# Side chains at a nanobody interface with a RelE/StbE toxin

A single cysteine, the only one in the target, sits on a helix close to a phenylalanine and a tyrosine. That helix belongs to a RelE/StbE family mRNA interferase, a type II toxin-antitoxin system toxin from Microcystis aeruginosa. The binder is a nanobody, numbered sequentially along its chain. Every structure and every effect on binding described here is computed, not measured.

Target sequence: MQFSLILSARVTEQLNSLPLKTRDRYCKAFYLITSLGPEYRSLRTHRYHERGGKLWGSSASMSLRFYWYFQEKKTIVVVRLDSH

Starting nanobody: EVQLVESGGGLVQAGGSLRLSCAASGSIISPYVRRWYRQAPGKQRELVASITFDGSIKYVDSVKGRFTISRDNAENTLYLQMNSLKPEDTAVYYCWDQILGVRIEHYWGQGTQVTVSS

Computed backbone of the complex, before any changes:
């Protein structure tokens, strides 16, 4: 793995409550972002501005996004999931 | 934390079969990489079989066609079906899992003895 991953408590709770197919799509994207890096093209990573801070946003699918920030350069901290 | 417990080892005659199980318990979101290793007396621990998140499977050449790795994702259980066993398959078999919980970490089981008599 090129990066470490940490899930916030909110994200962990969200994943445990999601339908299995949706959780698997997020988990696959987390595998890709840690093994291939956030610039891997299918993740469609870009800056995301939110009140009080700057985040990155990446895609698990066309309708599934997750938001994260770098901690200590090689650590990805996932703090929000957004699904439709 | 996550704990891995192997079972299904034992004594079997050459040409026989055994099925090993590795049950994972604890705080698990998703298993990513799951493997069987073995260590024979006086030898280094070696990879036997691997299955990844996407279902891709690899075997060491000496067990191809005889051993089958599989998983039950609902039960977080990994299996190794061992057919046509040979005395050289005698070893302690370990499961190794890379698991997403709060973080991605890896875990070892304590091992199960497989002994193949001639």
């Amino acid at each position: 793995m090129q990066f470490s991953l940490i899930l916030s408590a909110r994200v962990t709770e969200q994943l445990n409550s999601l339908p299995l197919k949706t959780r698997d799509r997020y988990c696959k994207a987390f595998y890709l972002i840690t093994s291939l890096g956030p610039e891997y093209r299918s993740l469609r990573t870009h800056r995301y501005h939110e009140r009080g801070g700057k985040l990155w946003g990446s895609s698990a699918s066309m309708s599934l996004r997750f938001y994260w920030y770098f901690q200590e350069k090689k650590t990805i901290v996932v703090v929000r999931l957004d699904s439709h | 934390e996550v704990q891995l417990v192997e079972s299904g080892g034992g004594l079997v005659q050459a040409g026989g079969s055994l099925r090993l199980s590795c049950a994972a318990s604890g705080s698990i979101i998703s298993p990513y990489v799951r493997r069987w290793y073995r260590q024979a007396p006086g030898k280094q621990r070696e990879l036997v079989a691997s299955i990844t998140f996407d279902g891709s499977i690899k075997y060491v050449d000496s067990v191809k066609g005889r051993f089958t790795i599989s998983r039950d994702n609902a039960e977080n259980t990994l299996y190794l079906q061992m057919n046509s066993l040979k005395p050289e398959d005698t070893a302690v078999y370990y499961c190794w899992d890379q698991i997403l919980g709060v973080r991605i970490e890896h875990y070892w089981g304590q091992g199960t003895q497989v002994t193949v008599s001639s």

In the starting model, the nanobody's CDR1 and CDR2 lie against the helical surface around the target's Cys27. CDR3 runs beside the target's strand from Leu5 to Leu7. Each mutant is built on the running best and compared with it, and a replacement always refers to a nanobody position.

## 1. R103F

R103F comes out far behind in the prediction. In the starting design, Arg103 of CDR3 rests against the target's Ile6. With phenylalanine there, the complex has no reliable modelled arrangement, so there are no new contacts to read. A rigid ring may fit beside this strand less easily than arginine's flexible chain.

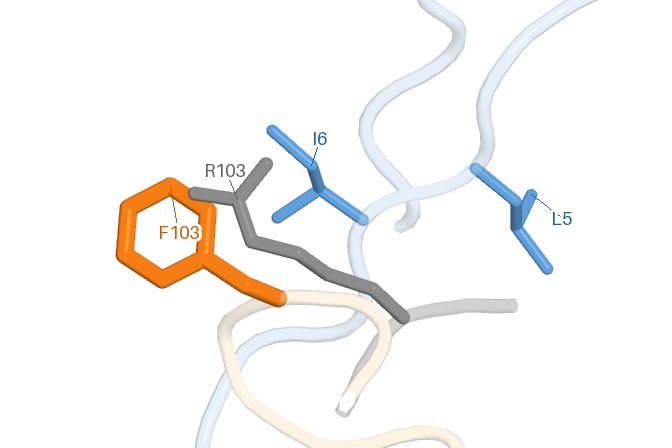
R103F beside the target's Leu5 and Ile6, with the old side chain gray, the new one orange and target residues blue. Throughout, dashed lines are the polar contacts of just the one model drawn; the discussion ignores those that don't recur across predictions.

## 2. I104A

The prediction puts I104A far behind. Ile104 of CDR3 nestles among the target's Met1, Leu5 and Thr34, bridging the start of the chain, the strand and a helix. The alanine mutant cannot be placed with confidence. A lone methyl group probably leaves too much of this largely nonpolar space empty.

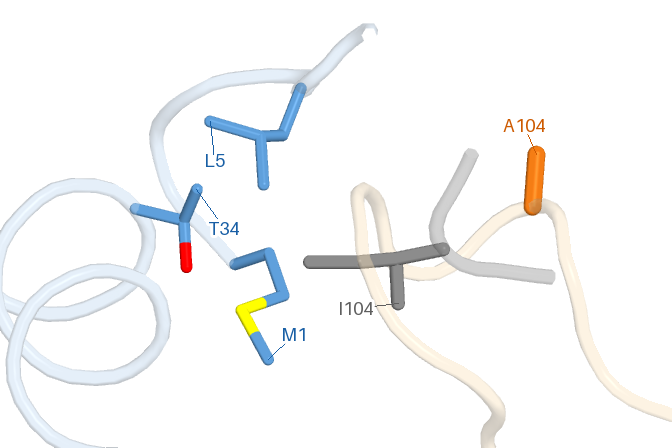
I104A laid onto the earlier design's pose, with the target's Met1, Leu5 and Thr34.

## 3. Y32F

Y32F comes out ahead in the prediction and becomes the running best. Tyr32 of CDR1 hydrogen-bonds to the backbone of the target's Cys27 and leans on Cys27 and Tyr31. Phe32 gives up the Cys27 contacts and lies against the target's Phe30 and Tyr31, while the binder's Leu100 also reaches Phe30.

A buried hydroxyl must shed its water, and a hydrogen bond does not always repay that cost. Here a plain ring among other rings seems the better match.

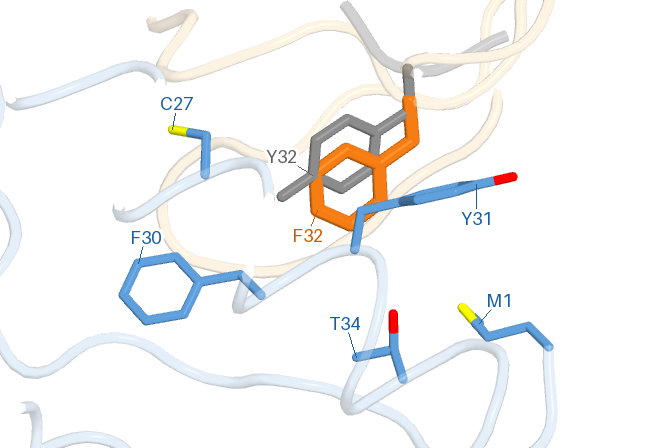
Y32F with the target's Met1, Cys27, Phe30, Tyr31 and Thr34.

## 4. S30L

With S30L, the design falls far behind in the prediction. Ser30 of CDR1 touches the target's Cys27, and leucine does too. The binder's Phe32 picks up the target's Met1 and Cys27, but its Ile29 loses Leu15 and its Ile104 loses Met1. The extra bulk appears to shift the nanobody on the surface.

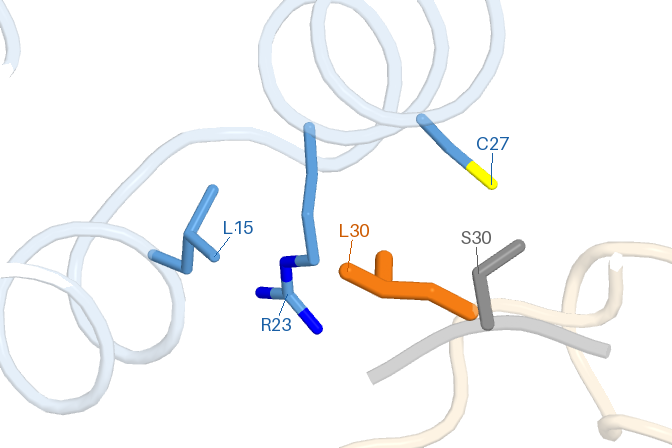
S30L with the target's Leu15, Arg23 and Cys27.

## 5. L100I

L100I lands far behind in the prediction. Leu100 of CDR3 fits against the target's Leu5, Leu7 and Phe30, and the isoleucine mutant yields no trustworthy model of the complex. The two residues are isomers, but isoleucine branches closer to the backbone. This patch probably depends on shape as well as hydrophobicity.

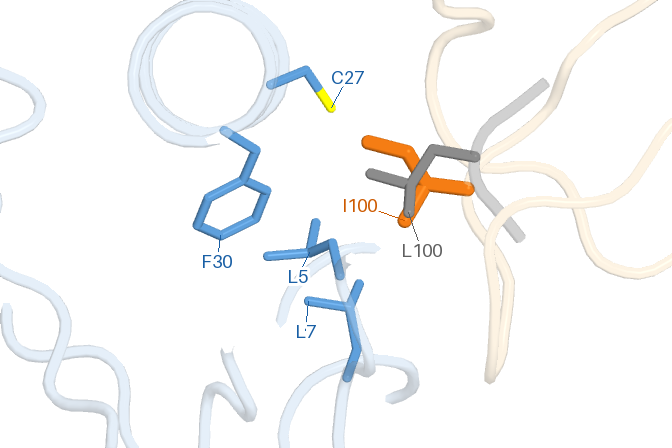
L100I with the target's Leu5, Leu7, Cys27 and Phe30.

## 6. S30I

S30I finishes far behind in the prediction. Like serine, Ile30 meets the target's Cys27. As with leucine, however, the binder's Ile29 parts from Leu15 and its Ile104 from Met1. The same losses with differently branched side chains suggest that size is the problem.

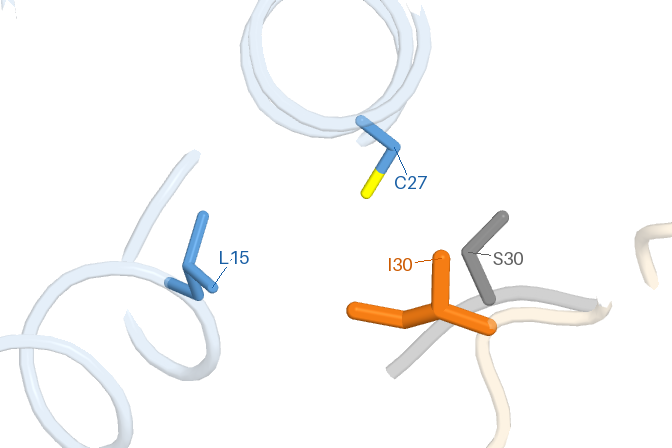
S30I with the target's Leu15 and Cys27.

## 7. F53I

F53I moves ahead in the prediction, so the running best now carries Y32F/F53I. At this CDR2 position, phenylalanine and isoleucine both cover the target's Cys27, Lys28 and Tyr31. Elsewhere, the binder's Leu100 loses touch with the target's Phe30. The contacts do not explain the gain, though a compact aliphatic group may sit more comfortably on the helix.

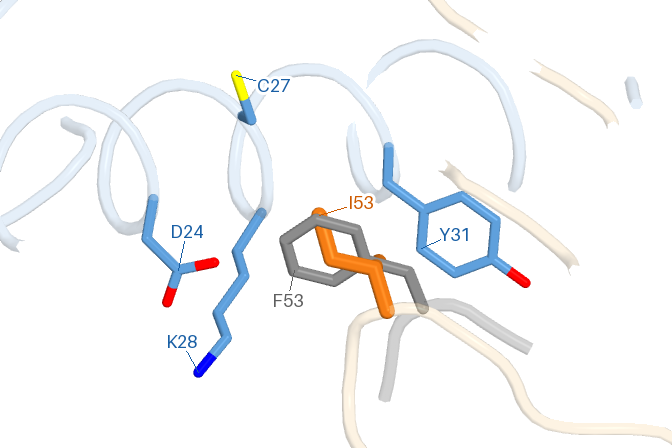
F53I with the target's Asp24, Cys27, Lys28 and Tyr31.

## 8. S30G

S30G comes out level in the prediction and is not kept. Glycine only grazes the target's Cys27, which serine rests on. Meanwhile the binder's Ile29 reaches Cys27, and its Leu100 regains Phe30. Position 30 apparently needs to stay small more than it needs a contact of its own.

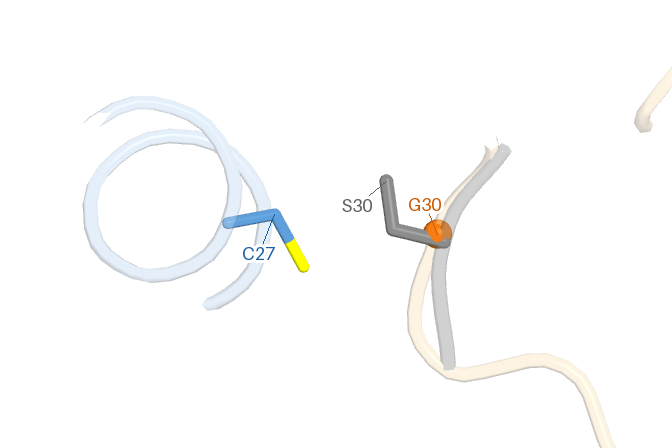
S30G beside the target's Cys27.

## 9. I28T/V33I/I53M/R103T

In the prediction, I28T/V33I/I53M/R103T trails far behind. In CDR1, Thr28 hydrogen-bonds to the target's Arg23, whereas Ile28 only brushes Asn16. Ile33 has less contact with the target's Tyr31 than valine does. Met53 and Thr103 keep the partners of the residues they replace.

The binder's Ile29 trades the target's Leu15 for Cys27, and its Ser30 loses Cys27. Its Asp54 and Leu100 gain the target's Tyr31 and Phe30, respectively. CDR1 seems to have shifted, but no single replacement can be blamed.

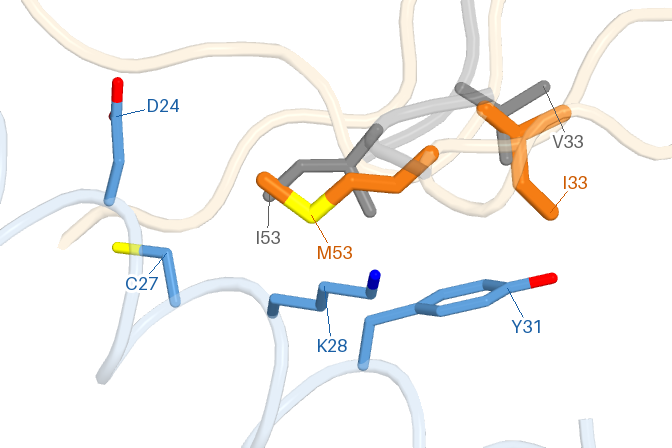
I53M and V33I with the target's Asp24, Cys27, Lys28 and Tyr31.

## 10. H106D

H106D leaves the prediction about even, and the running best stands. Neither histidine nor aspartate at this CDR3 position makes lasting contact with the target, which probably explains why the added negative charge matters little.

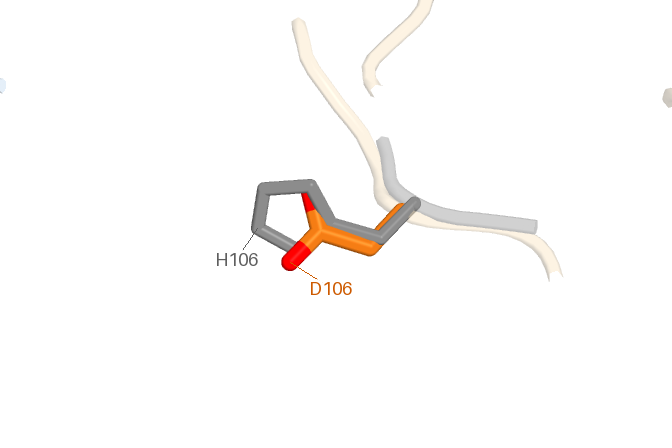
H106D, with no target residue close enough to be drawn.

## 11. E105R

E105R is neither ahead nor behind in the prediction and is set aside. Glu105 of CDR3 has no steady partner on the target, and arginine finds none either. Even a charge reversal can pass unnoticed when the side chain does not engage the other protein.

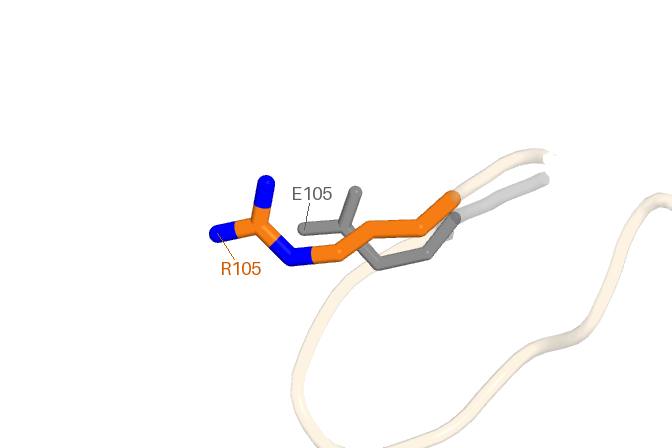
E105R, with no target residue near enough to be shown.

## 12. I104E

I104E drops far behind in the prediction. Glutamate gives up isoleucine's seat among the target's Met1, Leu5 and Thr34 and merely skims Met1 and Ser4. In CDR1, Ile28 gains contact with the target's Asn16 and a backbone hydrogen bond to Arg23, and Ser30 bonds to the target's Asp24.

These additions do not compensate. A carboxylate is costly to bury, and the alanine and glutamate results together suggest that position 104 needs nonpolar bulk.

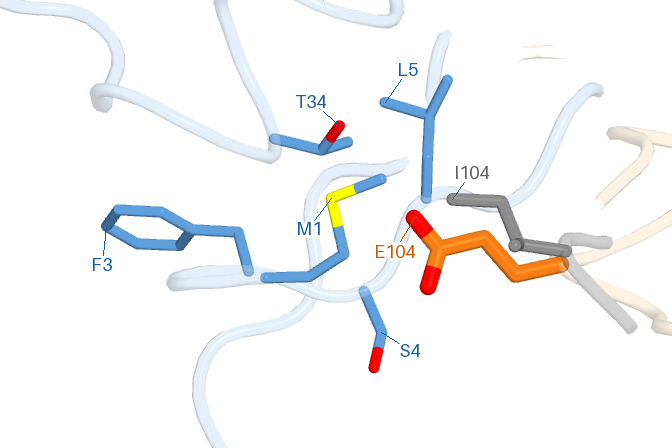
I104E with the target's Met1, Phe3, Ser4, Leu5 and Thr34.

## 13. I53N

The prediction places I53N far behind. Ile53 lies across the target's Cys27, Lys28 and Tyr31, while the asparagine mutant has no dependable position on the target. Asparagine is similar in size but polar. Since phenylalanine and isoleucine both settle here, the patch probably prefers a hydrophobic cover.

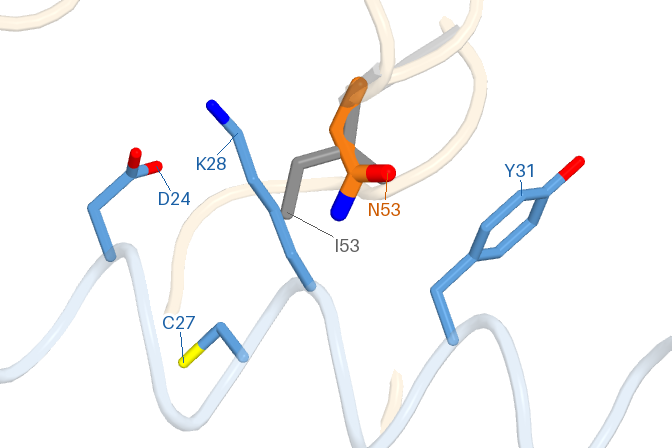
I53N laid onto the earlier design's pose, with the target's Asp24, Cys27, Lys28 and Tyr31.

## 14. F32Y

F32Y comes out far behind in the prediction. The restored tyrosine keeps phenylalanine's contacts with the target's Phe30 and Tyr31 and adds Met1, but its original hydrogen bond to Cys27 does not return. Phenylalanine is thus preferred with either Phe53 or Ile53 in the binder, plausibly because the hydroxyl is hard to accommodate.

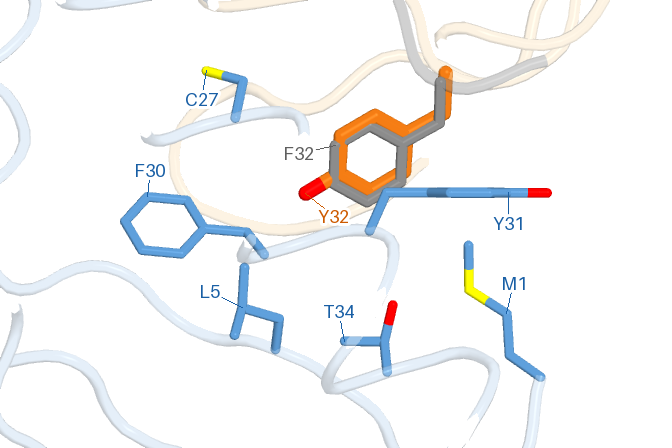
F32Y with the target's Met1, Leu5, Cys27, Phe30, Tyr31 and Thr34.

## 15. S30G/P31Y/Q98R/V102R

S30G/P31Y/Q98R/V102R pulls ahead in the prediction, and all four replacements join the running best. In CDR3, Arg102 keeps valine's backbone-to-backbone hydrogen bond with the target's Leu7. It also adds a bond to that residue's backbone and lies along the helical Ala9 and Thr12. The binder's Leu100 recovers the target's Phe30.

Gly30 only grazes the target's Cys27. The binder's new Tyr31, like the proline before it, has no steady contact, and Arg98 loses glutamine's faint touch on the target's Met1. Arginine's long chain and polar tip make position 102 a plausible source of the gain, but no mutant tests it alone.

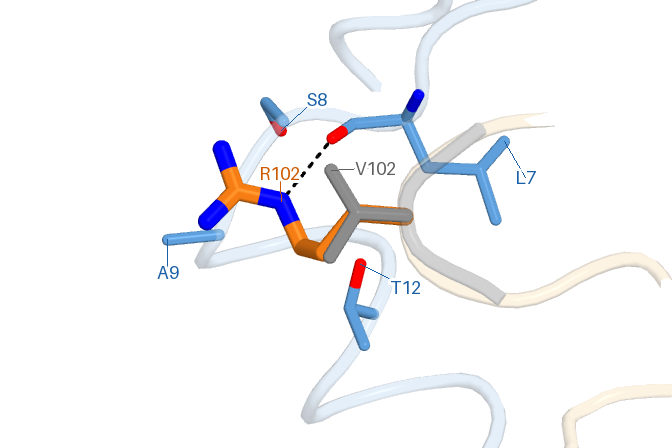
V102R with the target's Leu7, Ser8, Ala9 and Thr12.

## 16. I29V/F32N/G101H/R102S

I29V/F32N/G101H/R102S ends up far behind in the prediction. Val29 keeps the target's Leu15 and Arg23 but loses isoleucine's contact with Thr12. Asn32 holds the target's Tyr31 without Phe30. Ser102 retains only the backbone-to-backbone bond with the target's Leu7, and the binder's Leu100 loses Leu5.

His101 brushes the target's Leu7 and Thr12, adding little over glycine. Thinner packing in both loops is a likely cause, although the replacements cannot be weighed separately.

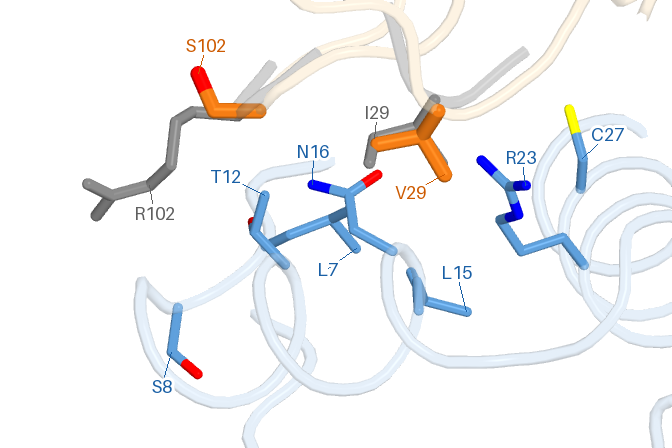
I29V and R102S with the target's Leu7, Ser8, Thr12, Leu15, Asn16, Arg23 and Cys27.

## 17. F32M/G101I/R102Q/I104W

For F32M/G101I/R102Q/I104W, the predicted result is far behind. Met32 touches the target's Met1 and Tyr31 but not Phe30, and Ile101 only skims Leu7 and Thr12. Gln102 preserves the hydrogen bonds to the target's Leu7 and rests on it, while losing Ala9 and Thr12.

Trp104 keeps the target's Met1 and Leu5 but exchanges Thr34 for Phe30 and Tyr31. Its large ring may intrude where the binder's Phe32 normally sits, though the other replacements could equally be responsible.

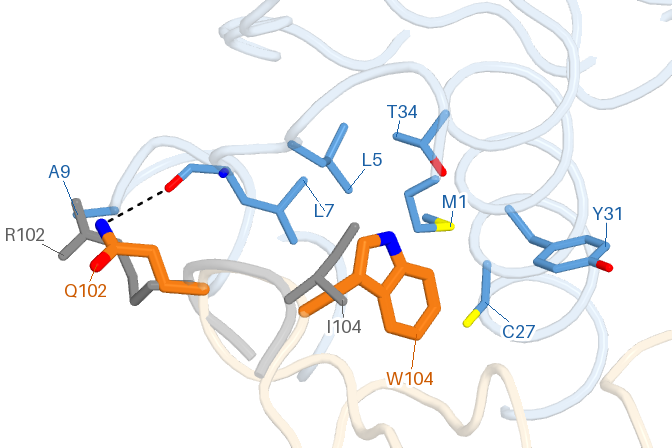
R102Q and I104W with the target's Met1, Leu5, Leu7, Ala9, Cys27, Tyr31 and Thr34.

## 18. R103I

R103I draws level in the prediction and is not adopted. Isoleucine rests on the target's Ile6 just as arginine does, while the binder's Arg102 loses its extra bond to the Leu7 backbone. Position 103 therefore seems not to need a positive charge, and the earlier phenylalanine result more likely reflects shape.

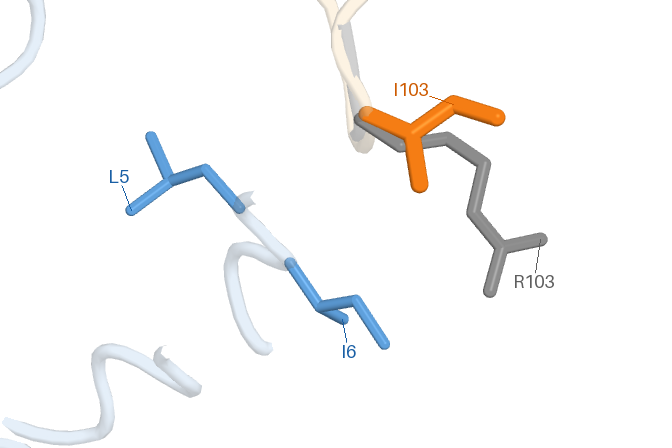
R103I beside the target's Leu5 and Ile6.

## What this target wants from a binder

The best design overall carries S30G/P31Y/Y32F/F53I/Q98R/V102R. It comes out far ahead of the starting nanobody in the prediction, with a confidently modelled interface.

Final nanobody: EVQLVESGGGLVQAGGSLRLSCAASGSIIGYFVRRWYRQAPGKQRELVASITIDGSIKYVDSVKGRFTISRDNAENTLYLQMNSLKPEDTAVYYCWDRILGRRIEHYWGQGTQVTVSS

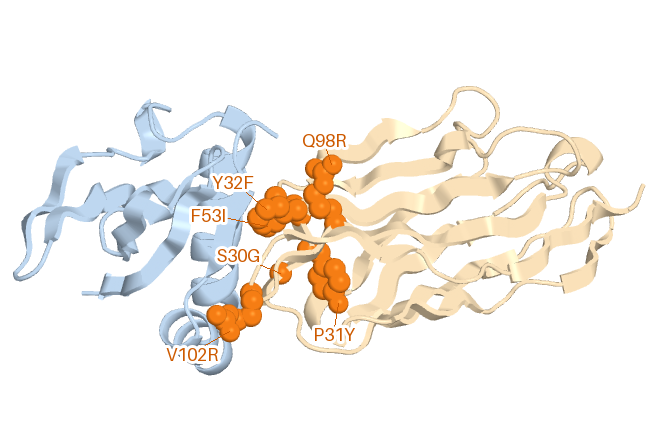
The whole final complex, with the target pale blue, the binder pale orange and the side chains that differ from the start as orange spheres.

On the helical surface, the predictions favor close nonpolar packing. Binder position 32 does best with phenylalanine against the target's Phe30 and Tyr31. Position 53 does best with isoleucine across the target's Cys27, Lys28 and Tyr31, with the binder's Thr52 also on Tyr31. The binder's Ile29 covers the target's Thr12, Leu15 and Arg23, and position 30 beside it should stay as small as serine or glycine.

Along the strand, the predictions favor leucine at binder position 100 for the target's Leu5, Leu7 and Phe30, and isoleucine at 104 for Met1, Leu5 and Thr34. Position 102 pairs its backbone with the target's Leu7, and arginine there extends to Ala9 and Thr12, though its benefit is seen only within a combination. Position 103 accepts arginine or isoleucine against the target's Ile6, while 105 and 106 tolerate the charge changes tried.

The predictions disfavor bulk at binder position 30, a ring hydroxyl at 32, a polar amide at 53, isoleucine at 100, phenylalanine at 103, and a tiny or acidic side chain at 104. In these models, added hydrogen bonds do not make up for disturbed hydrophobic packing.